The target is a VOC domain-containing protein from Actinomycetota.

Target sequence: MGTLVIFSINVPRLADFYEAVIGVKRSPSPGDNGKDIRLRSDNEEILIHSIPAKIAKTISLQSPPEAREDTPIKPVFDVDSLADALAEVSLKGGVVMERTFELDGLTRHDVLDTDGNVIQLRSPSGR

Starting minibinder sequence: MSLEFRPPKGASEEEVKKALKAFKKMLKELAKSKKGKKIEVIQVYAEDLEEALKEAEEKIKSLEKEEIAMVIVQLFPKKEGYWPVVFNLSS

In silico complex, binder last:
């Protein structure tokens, strides 16, 4: 199982987003620093890593965030209910995009997390 | 059926009341929908909250009301900040 490392200017807010949306839980490990938050489920591990303060000062936060579409990576997460997950995305300060895809017989939605990262949500049950 | 929304930080009681009144009208309109599995997303960009609410009401009136489970409304009034609203039409 790999670890996804996400650099964030607001670590607690981004951790709250991923807990609510994909069902990961805070799961600290020995040796973790106090600024970062480790999140785990049975199938996933995410480390929300703080951005150094010097760099963070140069980053403007918007609410809602603008999409950071210049990255070559789009993580895909399984959720139990796509409707419930999309609701949580919006209510936690992310953005549900008007971008849907049909792939492998499943509907998938692109969303923005609270830092503006584009991720994709799908429900394996087809809901 | 339910609605849930999250006012931006610093929203006044008057703004919240105005928004909630509009959201209840939207919920009544959506109650006409036949239940199903569709998720509808409506995004509204406007100068202020009053314009955003009016446009959202219009978009919901014109929405094809077939097989909807959920409507997610995302209001982006420049002056007041982000107002996410979720209408859950399933039980």
């Amino acid at each position: 199982m790999g670890t996804l490392v996400i650099f964030s200017i607001n670590v607690p807010r981004l951790a709250d987003f991923y807990e609510a949306v994909i069902g990961v839980k805070r799961s600290p490990s020995p040796g973790d620093n106090g600024k970062d938050i480790r999140l785990r489920s049975d199938n996933e591990e995410i480390l929300i890593h703080s951005i150094p303060a010097k760099i963070a000062k140069t980053i403007s936060l918007q609410s809602p965030p603008e999409a950071r579409e210049d990255t070559p990576i789009k993580p895909v997460f399984d959720v139990d209910s796509l409707a419930d997950a999309l609701a949580e995305v919006s209510l936690k300060g992310g953005v549900v995009m008007e971008r849907t895809f049909e792939l492998d017989g499943l509907t998938r939605h692109d969303v923005l997390d609270t830092d503006g990262n584009v991720i994709q949500l799908r429900s394996p049950s087809g809901r | 059926m339910s609605l849930e929304f999250r006012p931006p930080k610093g929203a006044s009681e008057e703004e919240v009341k105005k928004a909630l009144k509009a959201f209840k009208k939207m919920l009544k309109e959506l109650a006409k929908s036949k239940k199903g599995k569709k998720i509808e997303v409506i995004q509204v960009y406007a100068e202020d909250l009053e314009e955003a609410l009016k446009e959202a009401e219009e978009k919901i009136k014109s929405l094809e009301k077939e097989e909807i489970a959920m409507v997610i409304v995302q209001l982006f009034p420049k002056k007041e900040g982000y107002w996410p609203v979720v209408f859950n039409l399933s039980s």

All structures and changes in binding described here come from computation, not from measurement.

What happens when binder Ala69 is mutated to Lys?

Predicted binding is improved. Alanine in this loop has no steady contact with the target, whereas lysine rests against Ala83 in a target helix, probably because its longer hydrocarbon stem can span the gap. The Lys69 design becomes the incumbent, the best so far, on which further mutations are made.

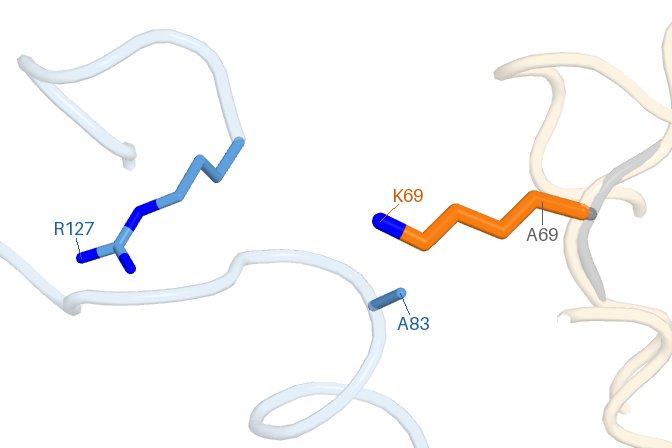
Ala69 to Lys near target Ala83 and Arg127, with the old side chain in gray, the new one in orange and target residues in blue. In every panel, a dashed line is a polar contact in that particular model; the text follows the consensus of the predictions, so the two can differ.

How does Glu80 to Ser, in another binder loop, fare?

It ranks far below the incumbent and is dropped. Glu80 makes no lasting contact with the target, yet the serine variant cannot be placed on it with confidence. The contacts do not explain this result.

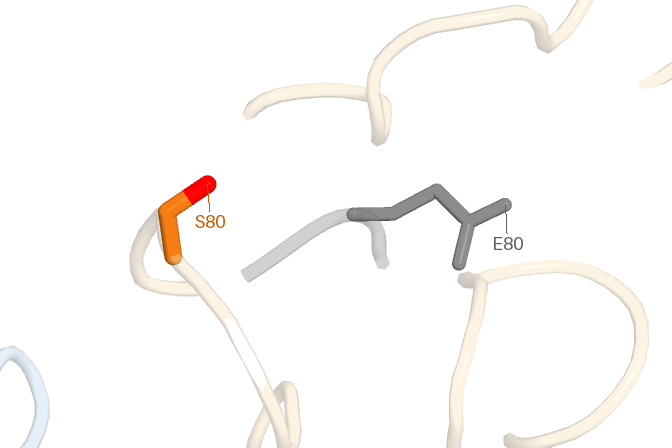
Glu80 to Ser, overlaid on the earlier pose, with no target residue close enough to draw.

What comes of pairing Phe76 to Leu with Tyr82 to Ile?

The pair is strongly disfavored by the calculation. In the incumbent, Phe76 on the third strand lies against target Pro64 and Val95. Loop residue Tyr82 touches target Pro64 and Gly93 and hydrogen bonds to Ser90 and the Gly94 backbone. Aliphatic replacements offer neither flat rings nor a hydroxyl, which may be why no reliable pose emerges.

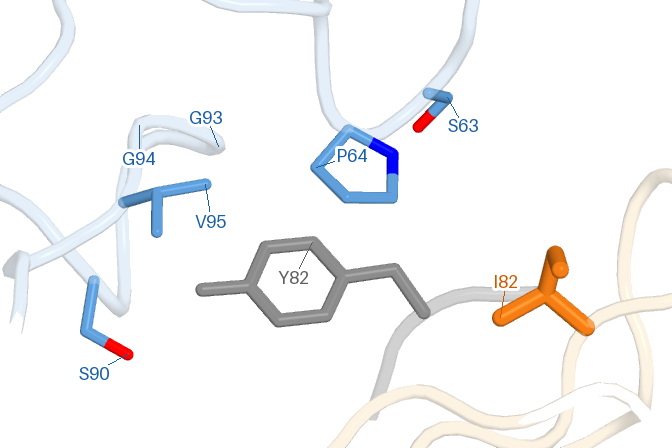
Tyr82 to Ile, overlaid on the earlier pose near target Pro64, Ser90 and Gly94.

What about Glu4 to Arg together with Tyr82 to Phe?

Predicted binding is greatly reduced, and the binder's placement becomes uncertain. Glu4, on the first strand, leans on target Leu91, and arginine reverses its charge. Phenylalanine keeps the ring of Tyr82 but lacks its hydrogen-bonding hydroxyl. Either mutation could be responsible.

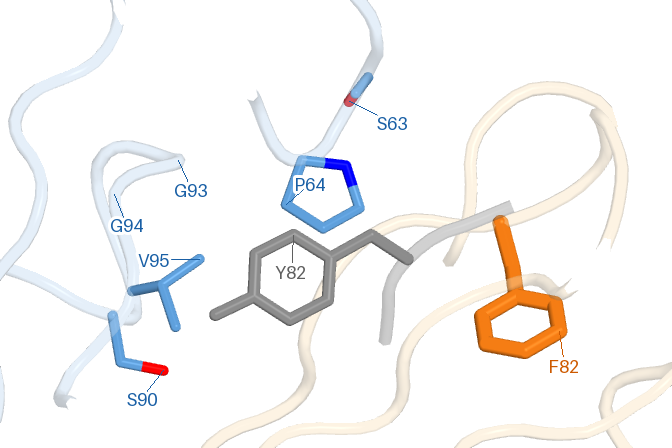
Tyr82 to Phe, superimposed on the earlier pose beside target Pro64, Ser90 and Gly94.

How do Val41 to Thr and Val86 to Ile perform together?

This design ranks much lower. On the second strand, Val41 packs against target Val96, while the more polar threonine only grazes Val96, Met97 and His109. On the fourth strand, Ile86 keeps valine's contacts with target Ala87 and Leu91. Elsewhere, binder Tyr82 gains a hydrogen bond to the target's Ser90 backbone, but Met70 loses target Ala87 and Gln74 loses its packing on target Val95. Looser nonpolar packing is a plausible cause, though neither mutation is isolated.

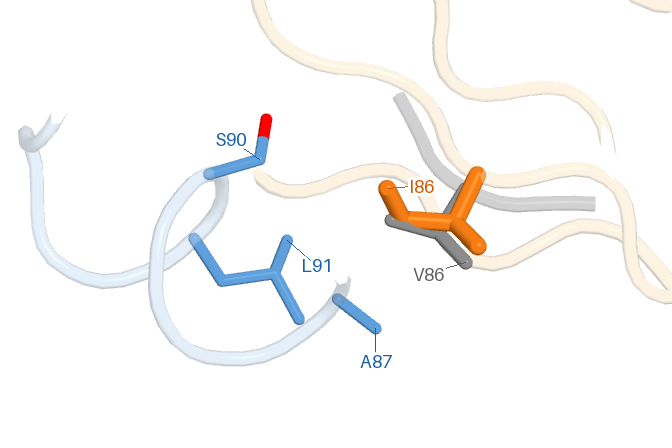
Val86 to Ile beside target Ala87, Ser90 and Leu91.

What does Met70 to Arg do?

It is predicted to diminish binding sharply. Met70, on the binder's third strand, covers Ala83 and Ala87 of the target helix. These small nonpolar residues seem to suit a flexible, uncharged chain better than a charged one, and the arginine variant finds no convincing pose.

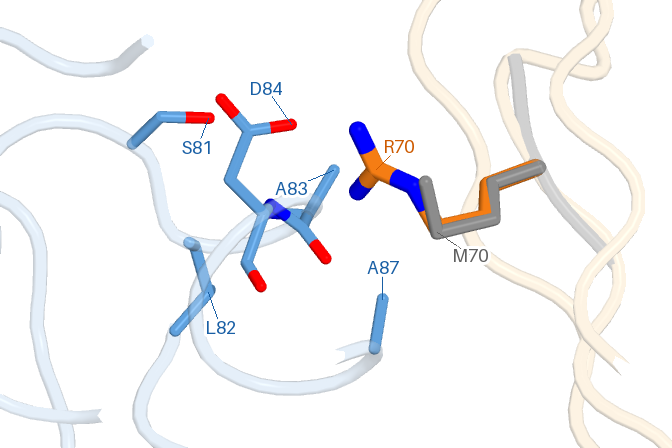
Met70 to Arg, overlaid on the earlier pose near target Ala83, Asp84 and Ala87.

What follows from Ile72 to Val combined with Gln74 to Ser?

The combination is computed to be highly unfavorable. Both sit on the binder's third strand, where Ile72 meets target Leu86, and Gln74 contacts target Val95 and Val96 and hydrogen bonds to the latter's backbone. The shorter replacements may fall short of these partners, although the variant's pose is too uncertain to tell.

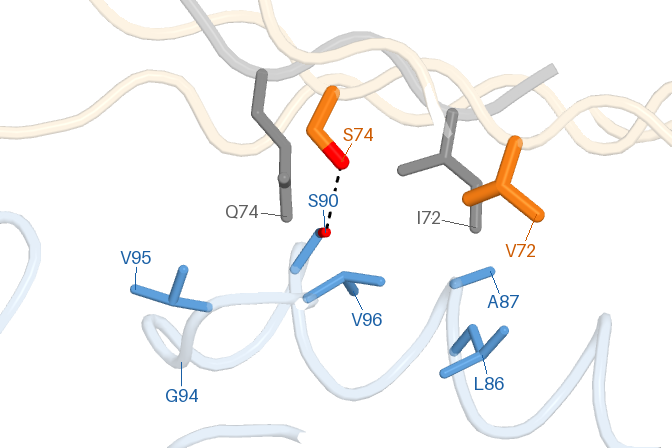
Gln74 to Ser and Ile72 to Val with target Leu86, Ser90, Val95 and Val96.

Where does Glu4 to Gln with Pro84 to Tyr rank?

It falls far below the incumbent, without a well-defined complex. Glutamine removes the charge from the side chain beside target Leu91. Pro84, on the binder's fourth strand, sits against target Ser90, where a bulky tyrosine might crowd the helix. This round cannot separate the two effects.

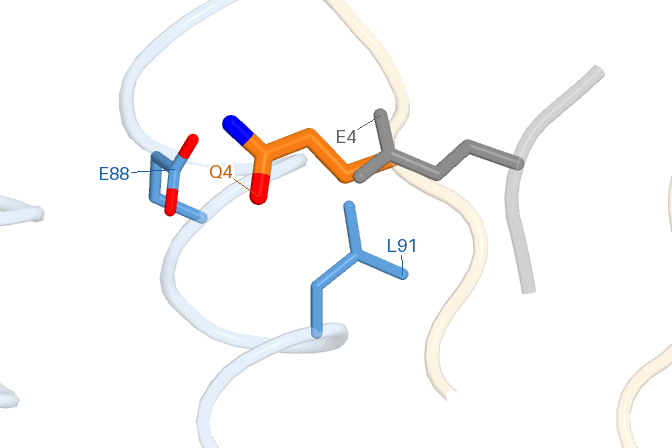
Glu4 to Gln, laid onto the earlier pose near target Glu88 and Leu91.

What if Ile72 to Val comes with Gln74 to Arg?

Predicted binding is again much reduced, and no dependable pose is found. Valine shortens the side chain facing target Leu86, while arginine puts length and charge where an amide bonds to the target's Val96 backbone. Since this variant shares Val72 with the Ser74 one, neither loss can be pinned on position 74.

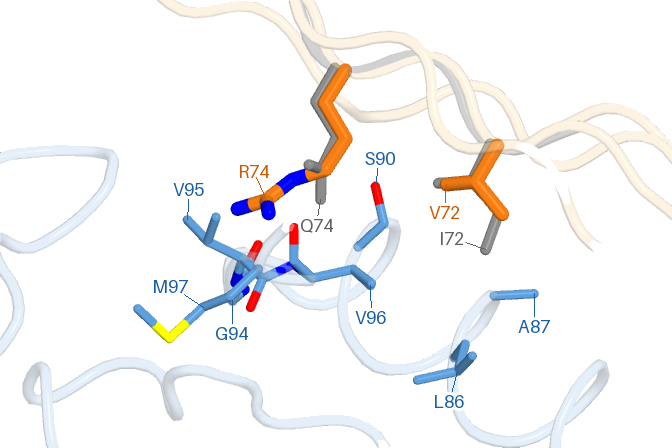
Gln74 to Arg and Ile72 to Val, overlaid on the earlier pose near target Leu86, Val95 and Val96.

How does Tyr82 to His do on its own?

The calculation strongly disfavors it and leaves the binding mode unresolved. Histidine is aromatic and can form hydrogen bonds, but it is shorter than tyrosine. It probably cannot both cover target Pro64 and Gly93 and reach Ser90 and the Gly94 backbone.

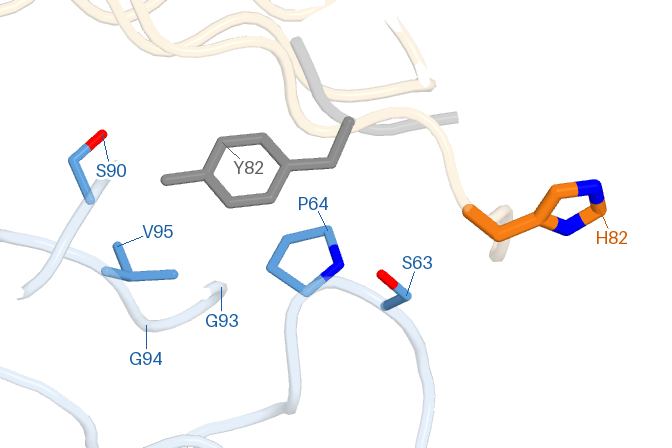
Tyr82 to His, superimposed on the earlier pose near target Pro64, Ser90, Gly93 and Gly94.

What is the effect of Arg6 to Tyr?

This mutation is computed to be very unfavorable. Arg6, on the binder's first strand, lies along target Leu91 and hydrogen bonds to its backbone. A stiff ring may be unable to reproduce the reach and bonding geometry of arginine, and the variant has no trustworthy placement.

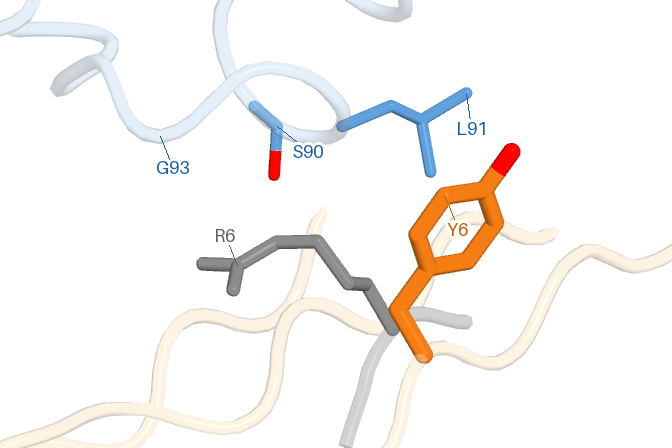
Arg6 to Tyr beside target Ser90, Leu91 and Gly93.

And Phe5 to Leu along with Gln43 to Glu?

Together they are predicted to diminish binding greatly, leaving the pose in doubt. Phe5, on the first strand, only brushes target Leu91. Gln43, on the second, hydrogen bonds to the target's Val96 backbone and rests on its Glu98. Glutamate lacks the amide's hydrogen-bond donor and could repel Glu98, though the loss of the Phe5 ring may also matter.

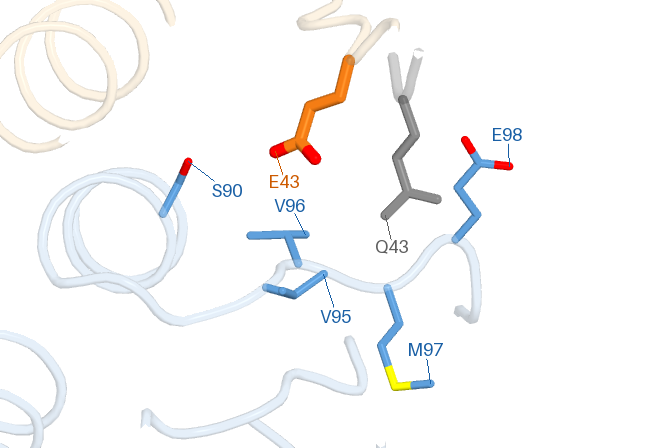
Gln43 to Glu, overlaid on the earlier pose near target Val96, Met97 and Glu98.

How does the design respond to Gln74 to Phe?

It ranks far lower and yields no confident complex. A nonpolar ring might seem a match for target Val95 and Val96, but it cannot replace glutamine's hydrogen bond to the Val96 backbone. That loss, the added bulk or both could account for the drop.

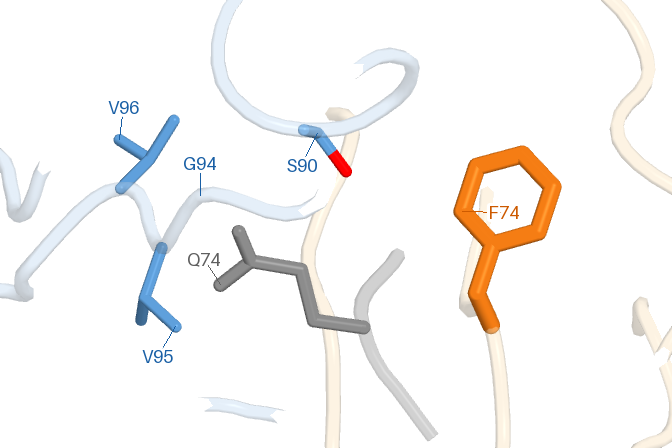
Gln74 to Phe, laid onto the earlier pose beside target Ser90, Val95 and Val96.

What do Lys69 to Asn and Ile72 to Thr bring?

They bring a large reduction in predicted binding. The incumbent uses Lys69 to reach target Ala83 and Ile72 to contact target Leu86. Both replacements offer the helix less hydrocarbon surface, a possible reason why the variant has no settled pose.

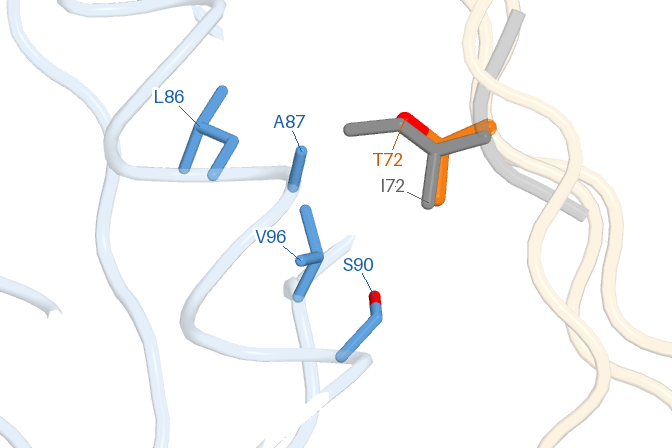
Ile72 to Thr among target Leu86, Ala87, Ser90 and Val96.

What happens with Met70 to Ala?

It is heavily disfavored by the calculation, and the binder cannot be positioned reliably. A lone methyl group probably cannot cover target Ala83 and Ala87 as methionine does. Taken with the arginine result, this suggests that both reach and nonpolar character matter here.

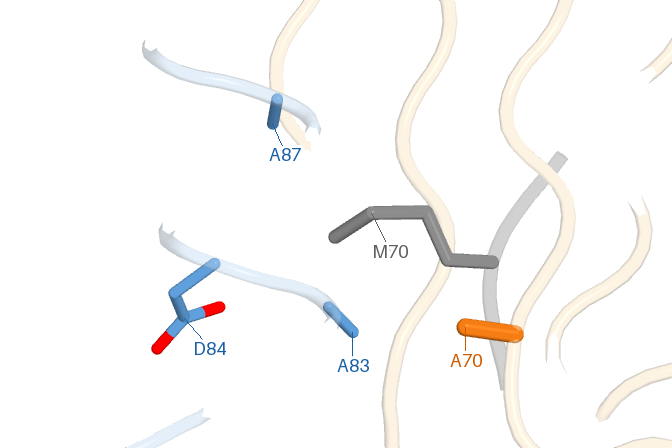
Met70 to Ala opposite target Ala83, Asp84 and Ala87.

How about Glu4 to His plus Met70 to Ile?

The pair ranks far behind the incumbent, with no clear binding mode. Isoleucine is nonpolar but branches near the backbone, so it may fit over target Ala83 and Ala87 less well than methionine. The histidine introduced beside target Leu91 could equally contribute.

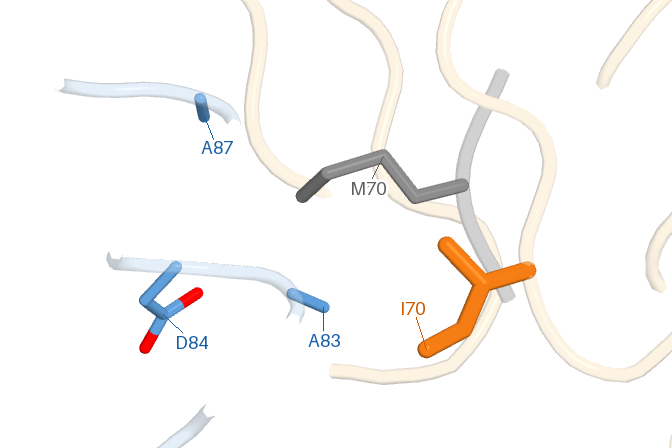
Met70 to Ile facing target Ala83, Asp84 and Ala87.

What does Glu4 to Asp do by itself?

Predicted binding is sharply reduced, and the pose becomes unreliable. Aspartate keeps the charge but is one methylene shorter, so it may lose the packing against target Leu91. That modest contact hardly explains so large an effect.

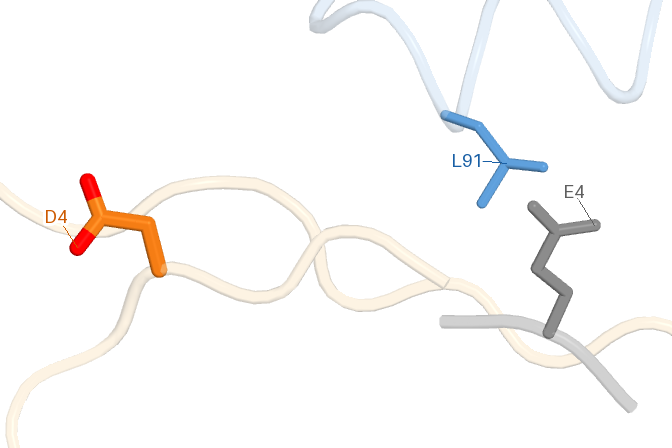
Glu4 to Asp, overlaid on the earlier pose next to target Leu91.

What results from Gln43 to Asn together with Glu80 to Ser?

The pair is predicted to boost binding, and both mutations join Lys69 in the new incumbent. Asn43 keeps the hydrogen bond to the target's Val96 backbone and the packing on Glu98, and its own backbone now hydrogen bonds to Glu98. Binder Gln74 also gains a hydrogen bond to target Ser90. Ser80, like the glutamate before it, has no steady target contact.

Because Glu80 to Ser alone ranks far lower, Asn43 makes the difference in this background, though it is never tried with Glu80. Its shorter amide may let the binder strand draw closer to the target loop.

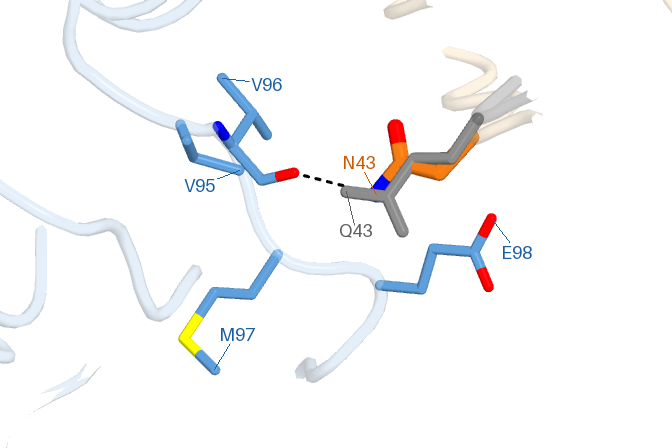
Gln43 to Asn alongside target Val95, Val96, Met97 and Glu98.

How do Tyr82 to Leu and Pro84 to Leu compare with this incumbent?

They are computed to be strongly unfavorable and are not kept. Leucine's side chain cannot reproduce the hydrogen bonds from Tyr82 to target Ser90 and Gly94, and at position 84 it is bulkier than the proline resting on Ser90. With no credible pose and two mutations, the cause remains open.

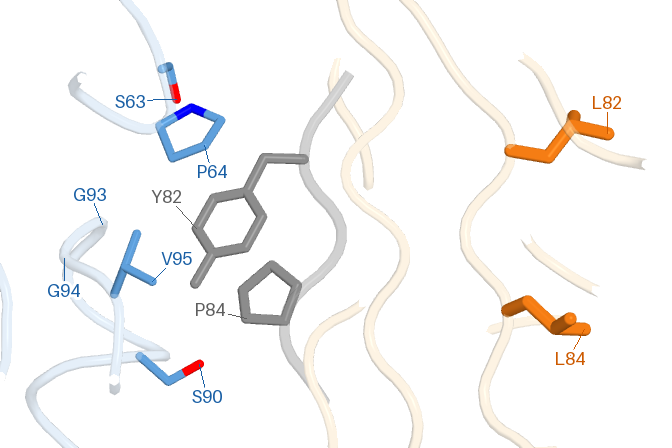
Tyr82 to Leu and Pro84 to Leu, overlaid on the earlier pose near target Pro64, Ser90 and Gly94.

Which design ranks highest overall?

It is the one carrying Ala69 to Lys, Gln43 to Asn and Glu80 to Ser. It ranks far above the starting design, and its interface is predicted with confidence.

Final minibinder sequence: MSLEFRPPKGASEEEVKKALKAFKKMLKELAKSKKGKKIEVINVYAEDLEEALKEAEEKIKSLEKEEIKMVIVQLFPKKSGYWPVVFNLSS

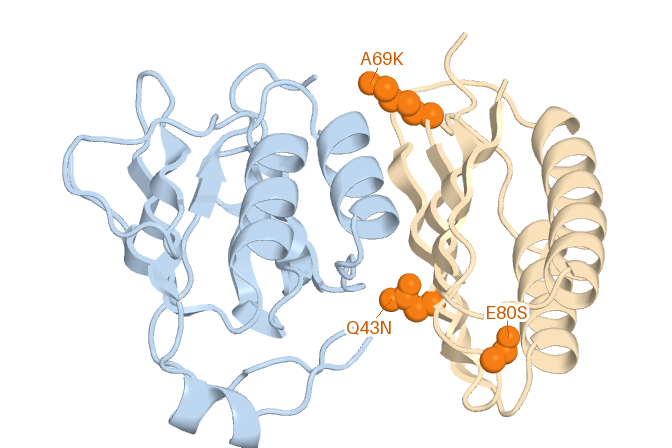
The whole final complex, with the target in pale blue, the binder in pale orange and side chains that differ from the start as orange spheres.

What does this target want from a binder?

Along the target helix, the predictions favor hydrocarbon packing on Leu82, Ala83, Leu86, Ala87 and Leu91. Binder Ile39, Ile72 and Val86 supply it, along with a long stem at 69 and a flexible, nonpolar methionine at 70. Compact Pro84 fits against target Ser90, while Glu4 and the hydrogen-bond donor Arg6 meet target Leu91.

Along the target loops, the predictions favor well-placed hydrogen bonds flanked by nonpolar contacts. Neutral amides, Asn43 and Gln74, bond to the target's Val96 backbone, with binder Val41 packing nearby. Phe76 and Tyr82 set their rings against target Pro64, and the tyrosine also bonds to Ser90 and Gly94.

Single mutations argue against Asp at binder position 4, Tyr at 6, Arg or Ala at 70, Phe at 74, His at 82, and Ser at 80 without Asn43. Paired mutations suggest, less firmly, avoiding a negative charge at 43, smaller or more polar residues at 41 and 72, aliphatic residues at 76 and 82, and extra bulk at 84.